# Antibody Fv mutations against a *Terriglobus* ribosomal protein S18-alanine N-acetyltransferase

The target is ribosomal protein S18-alanine N-acetyltransferase from *Terriglobus*; the sequence used may be one domain of it.

Target sequence: MIVRPASAADTDDVLAMIRAVPDLPQWGREALAVTTFGVRSAGAPVRRLLVAEDGGKLAGFVQFVVLLDEAELEGMAVQRACRGQGVGRLLLQHAVEIVRADGATRFHLEVRRSNEAALQLYRSAGFVEVGARRSYYAQPVEDALLLQLSLAKNG

Starting Fv (HC is the VH, LC is the VL, each numbered sequentially along its chain): VH: EVQLQQSGAELVRPGSSVKISCKGSGYTFDDYAINWVKQRPGQGLEWIGQIDLEDSLTNYNGKFKGKATLTADKSSSTAYMQLSSLTSEDSAVYFCASLHIPRRVIHYFWGQGTSVTVSS VL: DIVLTQSPASLTVSLGQRATISCRASESLGLPFLPLFHWYQQKPGQPPKLLIYRASILASGIPARFSGSGSRTDFTLTINPVEADDVATYYCQQTNFIPPTFGGGTKLEIK

Predicted structure:
């Protein structure tokens, strides 16, 4: 199992995983490609996209953004056949390392309140609840929990 | 305080070119990017492109590639936009707007606008 | 390009009442902490003036009767109470995706 930056060749596989998880932002192909692989622009965030690969097949992805001293995890999914093998933990560990190296002091995310597997993963990585947003998700309607990891710099 | 002074109104013929200036004061030039925005009555606001004043890296809205050219002159603290092959569709007010790169994204300081009228 | 659809295109309210302007994005504009979505006010002959940034944060010098909310695709500007000085056109903007795009505008008028 290897975690690496996505390339443009991974775009269709990542989109398929996004479409399989309705709670994730449902970006179009062009939007995902431009913000991930396009030329950087002042005032626009640069999204990072990591994929987990096993034998040439994608097992999962994580997408996150850094803006100023803050970062936000925008989406993470693991292929159903690959769940329960620590793929999500591996992706998250790599994301945290990159976010810290990029200079962020806080890493944010939201998660469906009832998603206990994801909550356990995030809490084990040191994320703590800092709020909630009512009726954020649909089908079914449900609150999001807002989680934050402190990445305080020495210094 | 950042202040942007744009060049004056332009009356030009179809097929010609025009170059609009945007001179900044009250800031460290290299810390900013200059965005350009077009506004026609009834068409709202359209982003044309951006020039990063540190390295002169440009990004253009695809609709304006070949139409607009963005440059900057550090010695005069001035950014420029040249519009080429002018048609009546280019008649508009053009704004420059500075963006503070270290704080990124959200604090545009706008110039007063430059009216361009293309008449035959 | 990300399309921002504002509604209504024109809004007439009485002084002291609430005005609500909606903007819908064709793509998700991020998460609750980093929604790169902004509101502007523009009066004739003037450049746009920033009211709200990151969906909900009031810009410096803007009165608290302006507020913003929303995330992902659905955003709202609220003016409450509406005052005479608020007669203007209002634009939403996203800066999350290149190119940055603006909504089509909402003209606010007072009865």
């Amino acid at each position: 199992m290897i975690v690496r930056p996505a390339s443009a060749a991974d775009t269709d596989d990542v989109l398929a995983m996004i479409r399989a998880v309705p709670d994730l932002p449902q970006w179009g192909r062009e939007a995902l490609a431009v913000t991930t692989f396009g030329v950087r622009s002042a005032g626009a965030p640069v999204r990072r996209l990591l994929v987990a690969e096993d034998g040439g097949k994608l097992a999962g992805f994580v997408q996150f953004v850094v803006l100023l001293d803050e970062a936000e995890l925008e989406g993470m999914a693991v292929q159903r056949a690959c769940r329960g093998q620590g793929v999500g933990r591996l992706l998250l560990q790599h994301a945290v390392e990159i976010v810290r190296a990029d200079g962020a002091t806080r890493f944010h995310l939201e998660v469906r309140r009832s998603n206990e597997a994801a909550l356990q993963l995030y809490r084990s990585a040191g994320f703590v609840e800092v709020g909630a947003r009512r009726s954020y998700y649909a089908q079914p309607v449900e609150d999001a929990l807002l989680l934050q990891l402190s990445l305080a710099k020495n210094g | 305080e950042v202040q942007l002074q744009q060049s004056g109104a332009e009356l030009v013929r179809p097929g010609s070119s025009v170059k609009i200036s945007c001179k900044g004061s009250g800031y460290t030039f290299d810390d900013y990017a200059i965005n350009w925005v077009k506004q026609r009555p009834g068409q709202g606001l359209e982003w044309i492109g951006q020039i990063d004043l540190e390295d002169s890296l440009t990004n253009y809205n695809g609709k304006f590639k070949g139409k607009a050219t963005l440059t900057a002159d550090k010695s005069s603290s001035t950014a420029y936009m040249q519009l080429s092959s002018l048609t009546s569709e280019d008649s508009a007010v053009y704004f420059c707007a500075s963006l503070h790169i270290p704080r990124r994204v959200i604090h545009y300081f706008w110039g007063q606008g430059t009216s361009v009228t293309v008449s035959s | 390009d990300i399309v921002l659809t504002q509604s209504p295109a024109s809004l007439t309210v009485s002084l002291g009442q609430r005005a609500t302007i909606s903007c819908r994005a064709s793509e998700s504009l991020g998460l609750p902490f980093l929604p790169l979505f902004h509101w502007y006010q523009q009066k004739p002959g003037q450049p746009p003036k920033l009211l709200i940034y990151r969906a909900s944060i009031l810009a410096s010098g803007i009165p608290a009767r302006f507020s913003g909310s929303g995330s992902r695709t659905d955003f709202t500007l609220t003016i409450n109470p509406v005052e005479a000085d608020d007669v203007a056109t209002y634009y939403c903007q996203q800066t999350n995706f290149i190119p940055p795009t603006f909504g089509g505008g909402t003209k606010l008028e007072i009865k």

Every structure, contact and affinity effect below is computed, not measured, and any of them could be wrong.

## 1. LC F33L and LC F97N

This mutant changes F33 in CDR-L1 to leucine and F97 in CDR-L3 to asparagine. It is expected to reduce affinity strongly, so the starting design remains the parent. In the parent, LC F33 packs against target E72, H108 and L146, and its backbone hydrogen-bonds to E72. LC F97 packs on target W27, A31 and T35. With both mutations, the model no longer settles on a reliable placement of the antibody. A likely reason is the loss of two aromatic rings from largely buried contacts, one of them replaced by a polar amide. The two mutations come together, so their shares can't be separated.

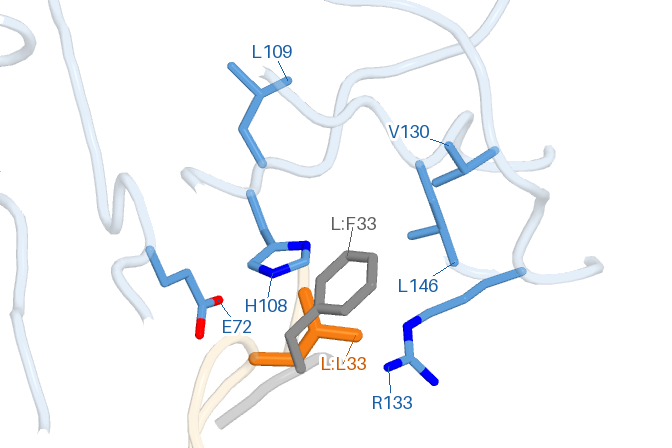
LC F33L beside target residues E72, H108, L109, V130, R133 and L146, with the old side chain in gray, the new one in orange and the target in blue. Only one of the repeated predictions is pictured each time, with dashes for its possible hydrogen bonds; only those that persist from model to model count as bonds in the text.

## 2. HC R104K, HC V105Y and LC P32F

Two neighbors in CDR-H3 change here, R104 to lysine and V105 to tyrosine, along with P32 in CDR-L1 to phenylalanine. The triple mutant is expected to reduce affinity strongly, and the parent stays as it was. HC R104 has no steady target contact in the parent, while HC V105 packs on target G43 and L67. LC P32 sits against target E110, R133, Y136 and L146. None of these contacts can be traced into the mutant, because its modelled placement is unreliable. Both V105Y and P32F put a bulky ring where a smaller side chain already has neighbors, so crowding is a plausible cause, but the mutant doesn't show which mutation matters.

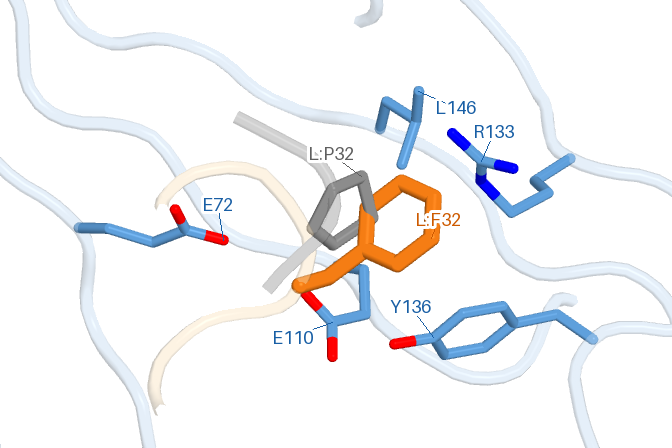
LC P32F laid onto the earlier design's pose, near target residues E72, E110, R133, Y136 and L146.

## 3. LC L34V

The only mutation is L34 to valine in CDR-L1. It is expected to reduce affinity strongly, so it isn't carried forward. LC L34 packs on target L67, E70, A71 and E72, and its backbone hydrogen-bonds to E72. Valine is also hydrophobic, but it is one carbon smaller, and the model finds no dependable placement once it is in. The likely inference is that valine fills this contact less well. Since nothing else changes, the predicted loss belongs to this mutation.

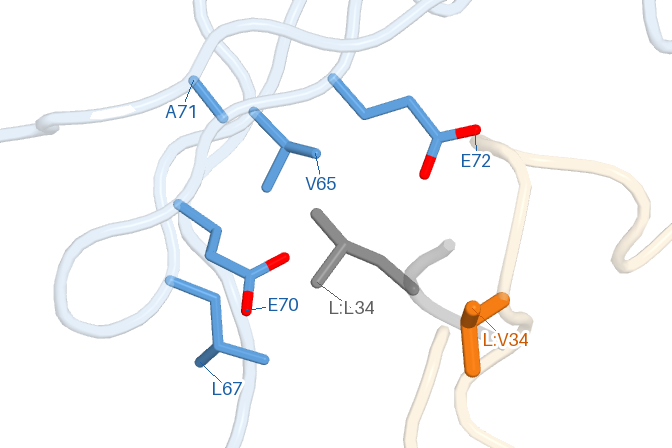
LC L34V laid onto the earlier design's pose, near target residues V65, L67, E70, A71 and E72.

## 4. LC S28G and LC N96P

S28 in CDR-L1 becomes glycine and N96 in CDR-L3 becomes proline. Together they are expected to reduce affinity strongly, and the parent is kept. LC S28 packs on target P25 and makes a backbone hydrogen bond to W27. LC N96 hydrogen-bonds to target R47 through both its side chain and its backbone. In the mutant, neither position has a trustworthy modelled contact. Proline has no polar side chain to replace the asparagine amide, which may explain part of the loss, though S28G could contribute too.

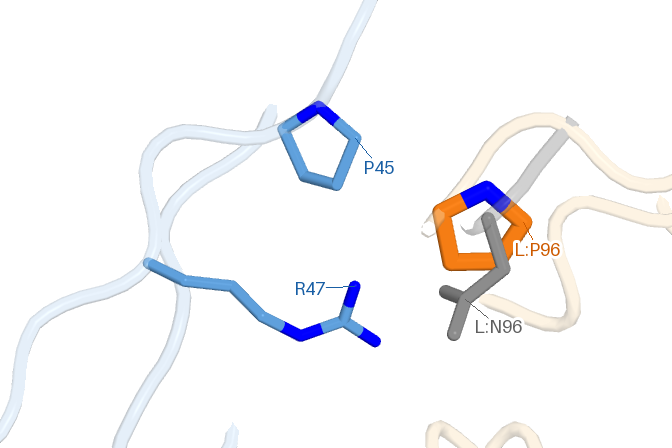
LC N96P near target residues P45 and R47.

## 5. HC R104K

This mutant makes a single change in CDR-H3, R104 to lysine. It is expected to enhance affinity and becomes the new parent. HC R104 has no steady target contact, and K104 only comes near target L68 and D69. Meanwhile the neighboring HC V105 loses its packing on G43 and L67. A positive charge near D69 is favorable, but arginine carries one as well, so the contacts don't really explain the gain. The result does show that R104K is not harmful by itself in the starting design.

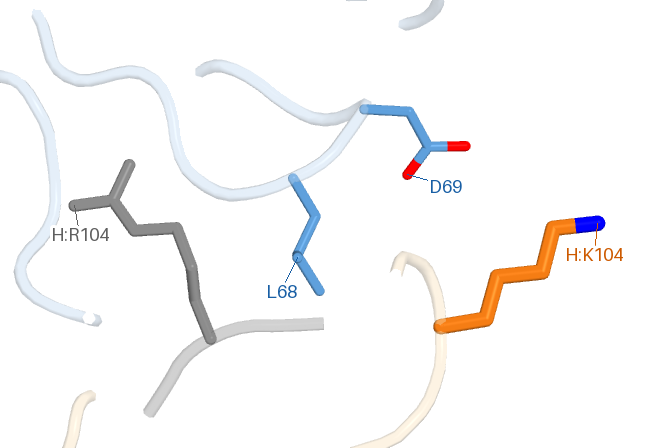
HC R104K near target residues L68 and D69, with the old binder laid onto the new pose.

## 6. HC I101L, LC L31G and LC L34I

Three mutations go onto the K104 parent: I101 to leucine in CDR-H3, and L31 to glycine and L34 to isoleucine in CDR-L1. The mutant is expected to enhance affinity, so all three are carried forward. HC L101 packs on target A42 just as I101 did. LC L31 had packed on target V65, E72 and E74; G31 has no side chain and keeps only slight contact with E72, E74 and E110. LC I34 holds the packing on E70, A71 and E72 and the backbone hydrogen bond to E72, and adds packing on V65 and L67.

Nearby, LC R54 gains packing on L67 and LC S71 gains a hydrogen bond to Y136, while LC P32 loses its packing on R133. Isoleucine matches leucine in size, which may be why position 34 stays well filled. No single mutation can claim the gain.

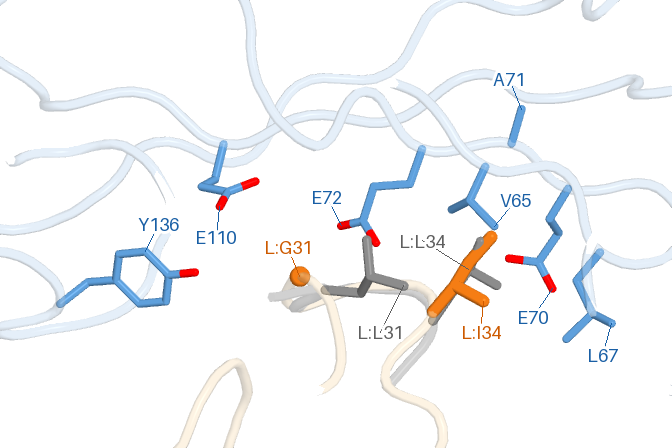
LC L34I and LC L31G near target residues V65, L67, E70, A71, E72, E110 and Y136.

## 7. HC K104Y and LC N96K

K104 in CDR-H3 becomes tyrosine and N96 in CDR-L3 becomes lysine. The pair is expected to enhance affinity, and both mutations join the parent. HC K104 had formed a salt bridge with target D69; Y104 gives that up and packs on A44, P45 and L67 instead. LC N96 had hydrogen-bonded to target R47. K96 now packs on R47 and forms a salt bridge with E74, despite having a like charge close by in R47.

HC Q50 also moves, trading its hydrogen bond to the backbone of A42 for packing on F37 and V39. A plausible reading is that the aromatic packing and the new salt bridge outweigh what is lost, but this mutant doesn't divide the credit.

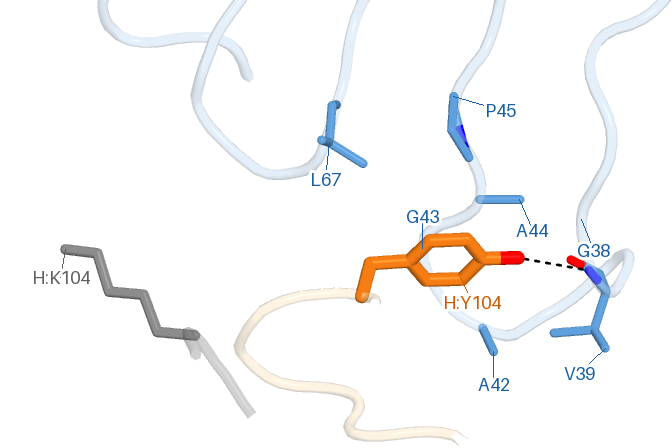
HC K104Y near target residues G38, V39, A42, G43, A44, P45 and L67, with the old binder laid onto the new pose.

## 8. HC V105Y and LC K96N

V105 in CDR-H3 becomes tyrosine, and K96 in CDR-L3 goes back to asparagine. This mutant is expected to reduce affinity strongly, and the parent is unchanged. HC position 105 has no steady target contact with either residue. LC N96 recovers a hydrogen bond to target R47 but loses the salt bridge to E74. The modelled binding mode shifts as well: HC Q50 loses its packing on F37 and V39, and HC Y104 loses A44. Loss of the lysine charge opposite E74 is the likeliest reason, with V105Y not ruled out.

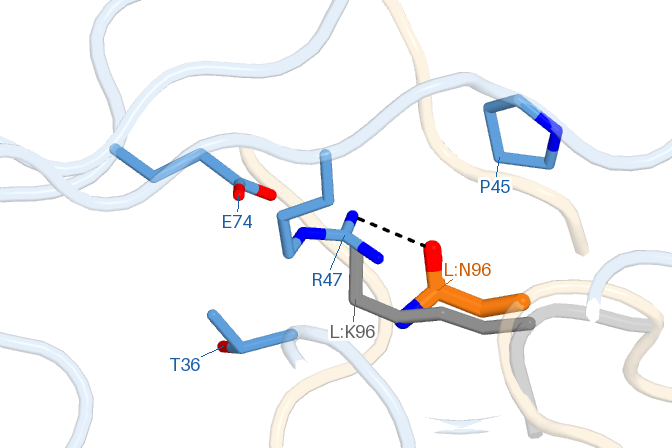
LC K96N near target residues T36, P45, R47 and E74.

## 9. LC K96N

Here K96 to asparagine is the only mutation. It is expected to reduce affinity strongly, so K96 stays. The parent's salt bridge to target E74 and packing on R47 both disappear. The antibody is modelled in a different binding mode, where N96 lies only loosely near G43, A44, P45 and L67. Asparagine has no charge to pair with E74, which probably matters here. This test isolates the mutation: in this parent, lysine is clearly the predicted preference over asparagine.

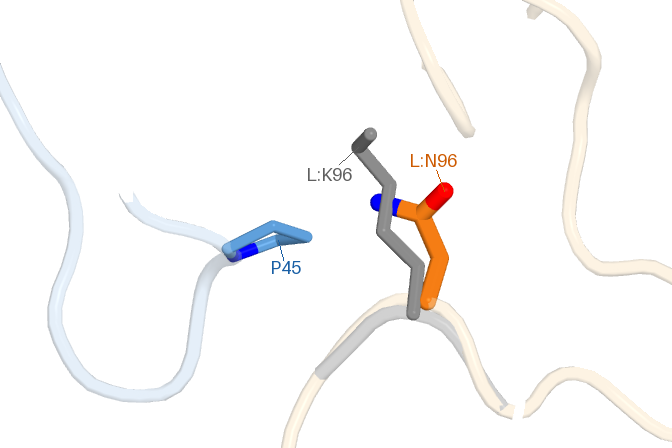
LC K96N near target residue P45, with the old binder laid onto the new pose.

## 10. HC V105Y and LC P32Y

V105 in CDR-H3 and P32 in CDR-L1 both become tyrosine. The mutant is expected to reduce affinity, and the parent holds. HC Y105 makes no steady target contact, and neither did V105. LC P32 packs on target E110, R133, Y136 and L146; Y32 keeps R133 and L146, loses E110 and Y136, and gains a backbone hydrogen bond to E72. HC Y104 also loses its packing on A44, P45 and L67. The larger ring may fit less well than compact proline at position 32, but two mutations are in play.

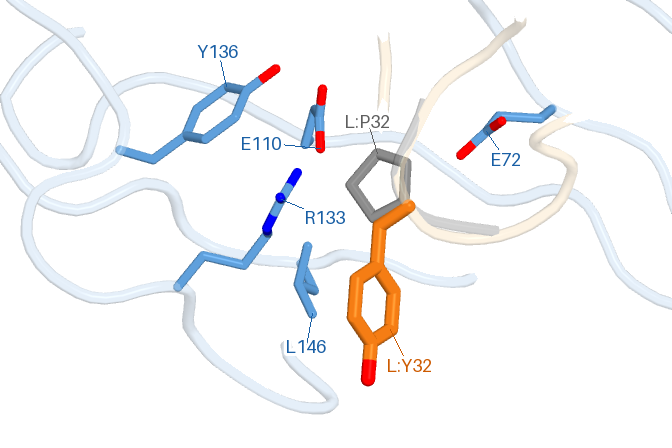
LC P32Y near target residues E72, E110, R133, Y136 and L146.

## 11. HC E54K and HC V105Y

E54 in CDR-H2 becomes lysine, with V105 in CDR-H3 again becoming tyrosine. Affinity is expected to stay about the same, so the parent is not replaced. Neither position has a steady target contact before or after, which fits a neutral result even though E54K reverses a charge. HC Y104 again loses its modelled packing on target A44, P45 and L67, so that loss alone doesn't signal weaker predicted binding. V105Y looks tolerable here, unless E54K is masking a cost.

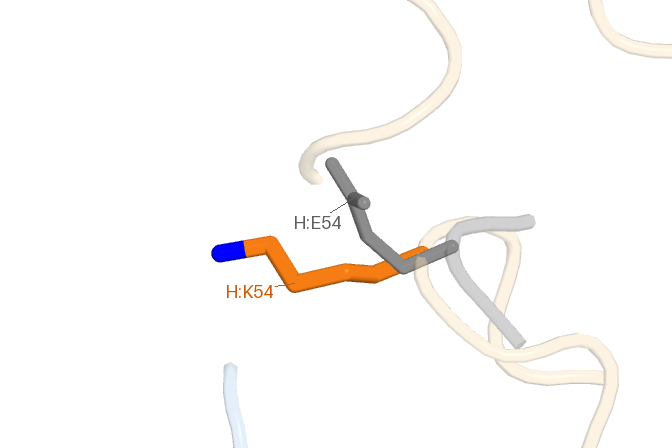
HC E54K, with no target residue close enough to be drawn.

## 12. HC V105Y, LC P32Y and LC I98L

This mutant combines V105Y in CDR-H3 with P32Y in CDR-L1 and I98 to leucine in CDR-L3. It is expected to reduce affinity, and none of the three is kept. LC L98 packs on target F37 as I98 does, and HC position 105 remains without steady contact. LC Y32 again gives up E110 and Y136 while gaining a backbone hydrogen bond to E72. This time HC Y104 keeps its packing, so its loss can't be needed for the drop. The poorer fit of a large ring at LC 32 is the more likely cause.

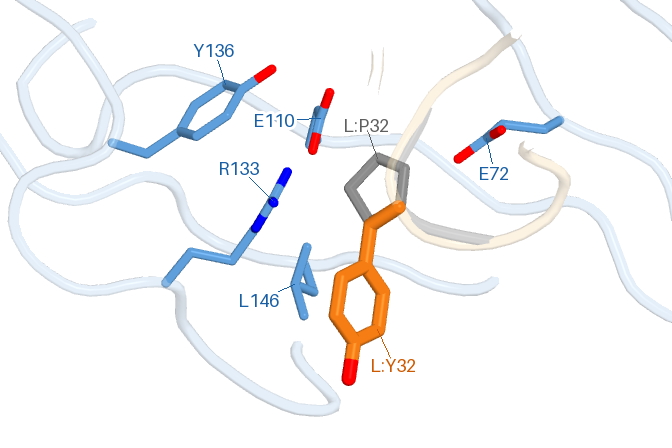
LC P32Y near target residues E72, E110, R133, Y136 and L146.

## 13. LC L36N

L36 in CDR-L1 becomes asparagine, with no other mutation. It is expected to reduce affinity strongly, and the parent keeps its leucine. LC L36 packs on target P45, a contact between two nonpolar side chains. Asparagine is smaller and polar, so it is a poor substitute in that setting, and the model no longer gives a reliable placement.

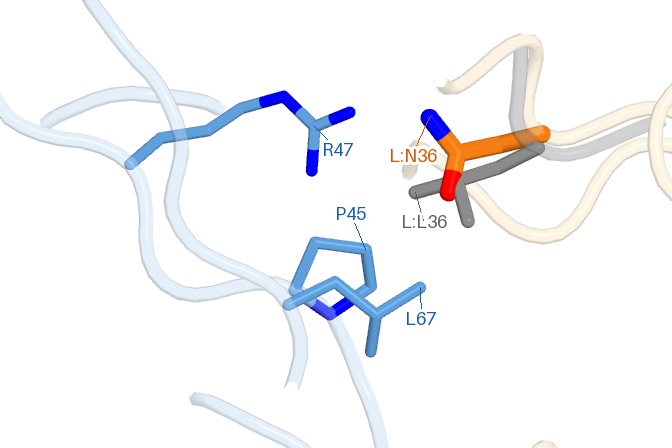
LC L36N near target residues P45, R47 and L67.

## 14. HC S56G, HC V105Y and LC P32Y

S56 in CDR-H2 becomes glycine, alongside V105Y in CDR-H3 and P32Y in CDR-L1. The mutant is expected to reduce affinity, so the parent stands. HC positions 56 and 105 lack steady target contacts before and after. LC Y32 shows the same exchange as before, losing target E110 and Y136 and gaining the backbone hydrogen bond to E72. HC Y104 loses A44, P45 and L67 again. The change at LC 32 remains the likeliest source of the drop, though S56G isn't tested separately.

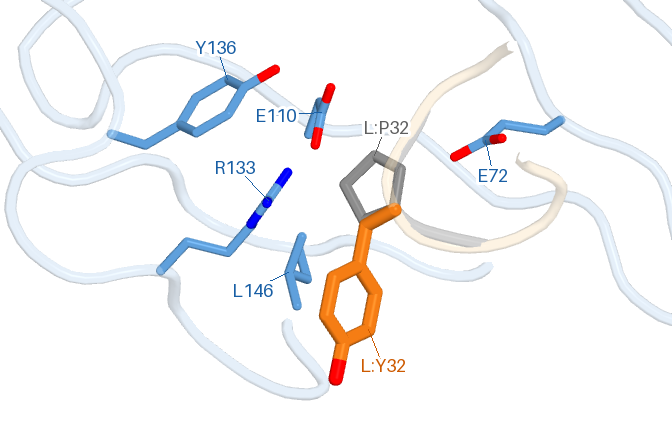
LC P32Y near target residues E72, E110, R133, Y136 and L146.

## The best design and what this target wants

The best design is the mutant from section 7. It carries HC I101L and R104Y with LC L31G, L34I and N96K, and is expected to bind far more strongly than the start.

Final Fv: VH: EVQLQQSGAELVRPGSSVKISCKGSGYTFDDYAINWVKQRPGQGLEWIGQIDLEDSLTNYNGKFKGKATLTADKSSSTAYMQLSSLTSEDSAVYFCASLHLPRYVIHYFWGQGTSVTVSS VL: DIVLTQSPASLTVSLGQRATISCRASESLGGPFIPLFHWYQQKPGQPPKLLIYRASILASGIPARFSGSGSRTDFTLTINPVEADDVATYYCQQTKFIPPTFGGGTKLEIK

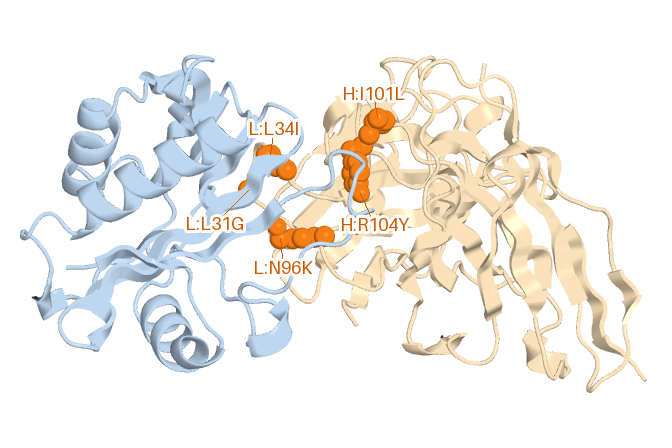
The whole final complex, with the target in pale blue, the binder in pale orange and the side chains that differ from the start as orange spheres.

The predictions favor a light chain that does much of the work. At LC 34, they favor a hydrophobic side chain that fills the space by target L67, E70, A71 and E72: leucine and isoleucine both appear in good designs, while valine alone is costly. LC 36 should stay hydrophobic against P45, and asparagine is best avoided. LC 32 seems to suit compact proline; every mutant with an aromatic there is predicted to be worse, though always alongside other mutations. F33 and F97 look worth keeping, but they were only changed together.

Charge matters as well. The target offers acidic residues at E70, E74 and E110, which LC R54, K96 and R72 meet with modelled salt bridges. Only K96 was tested, and replacing it with asparagine is costly even though R47 sits nearby.

On the heavy chain, HC 104 accepts lysine in place of arginine, and then tyrosine, which can pack on A44, P45 and L67. The tyrosine arrived with N96K, so its own contribution is uncertain. HC 101 and LC 98 keep the same contacts with either isoleucine or leucine. HC 54 and 105 make no steady contact in the best design, so changes there are less likely to pay off.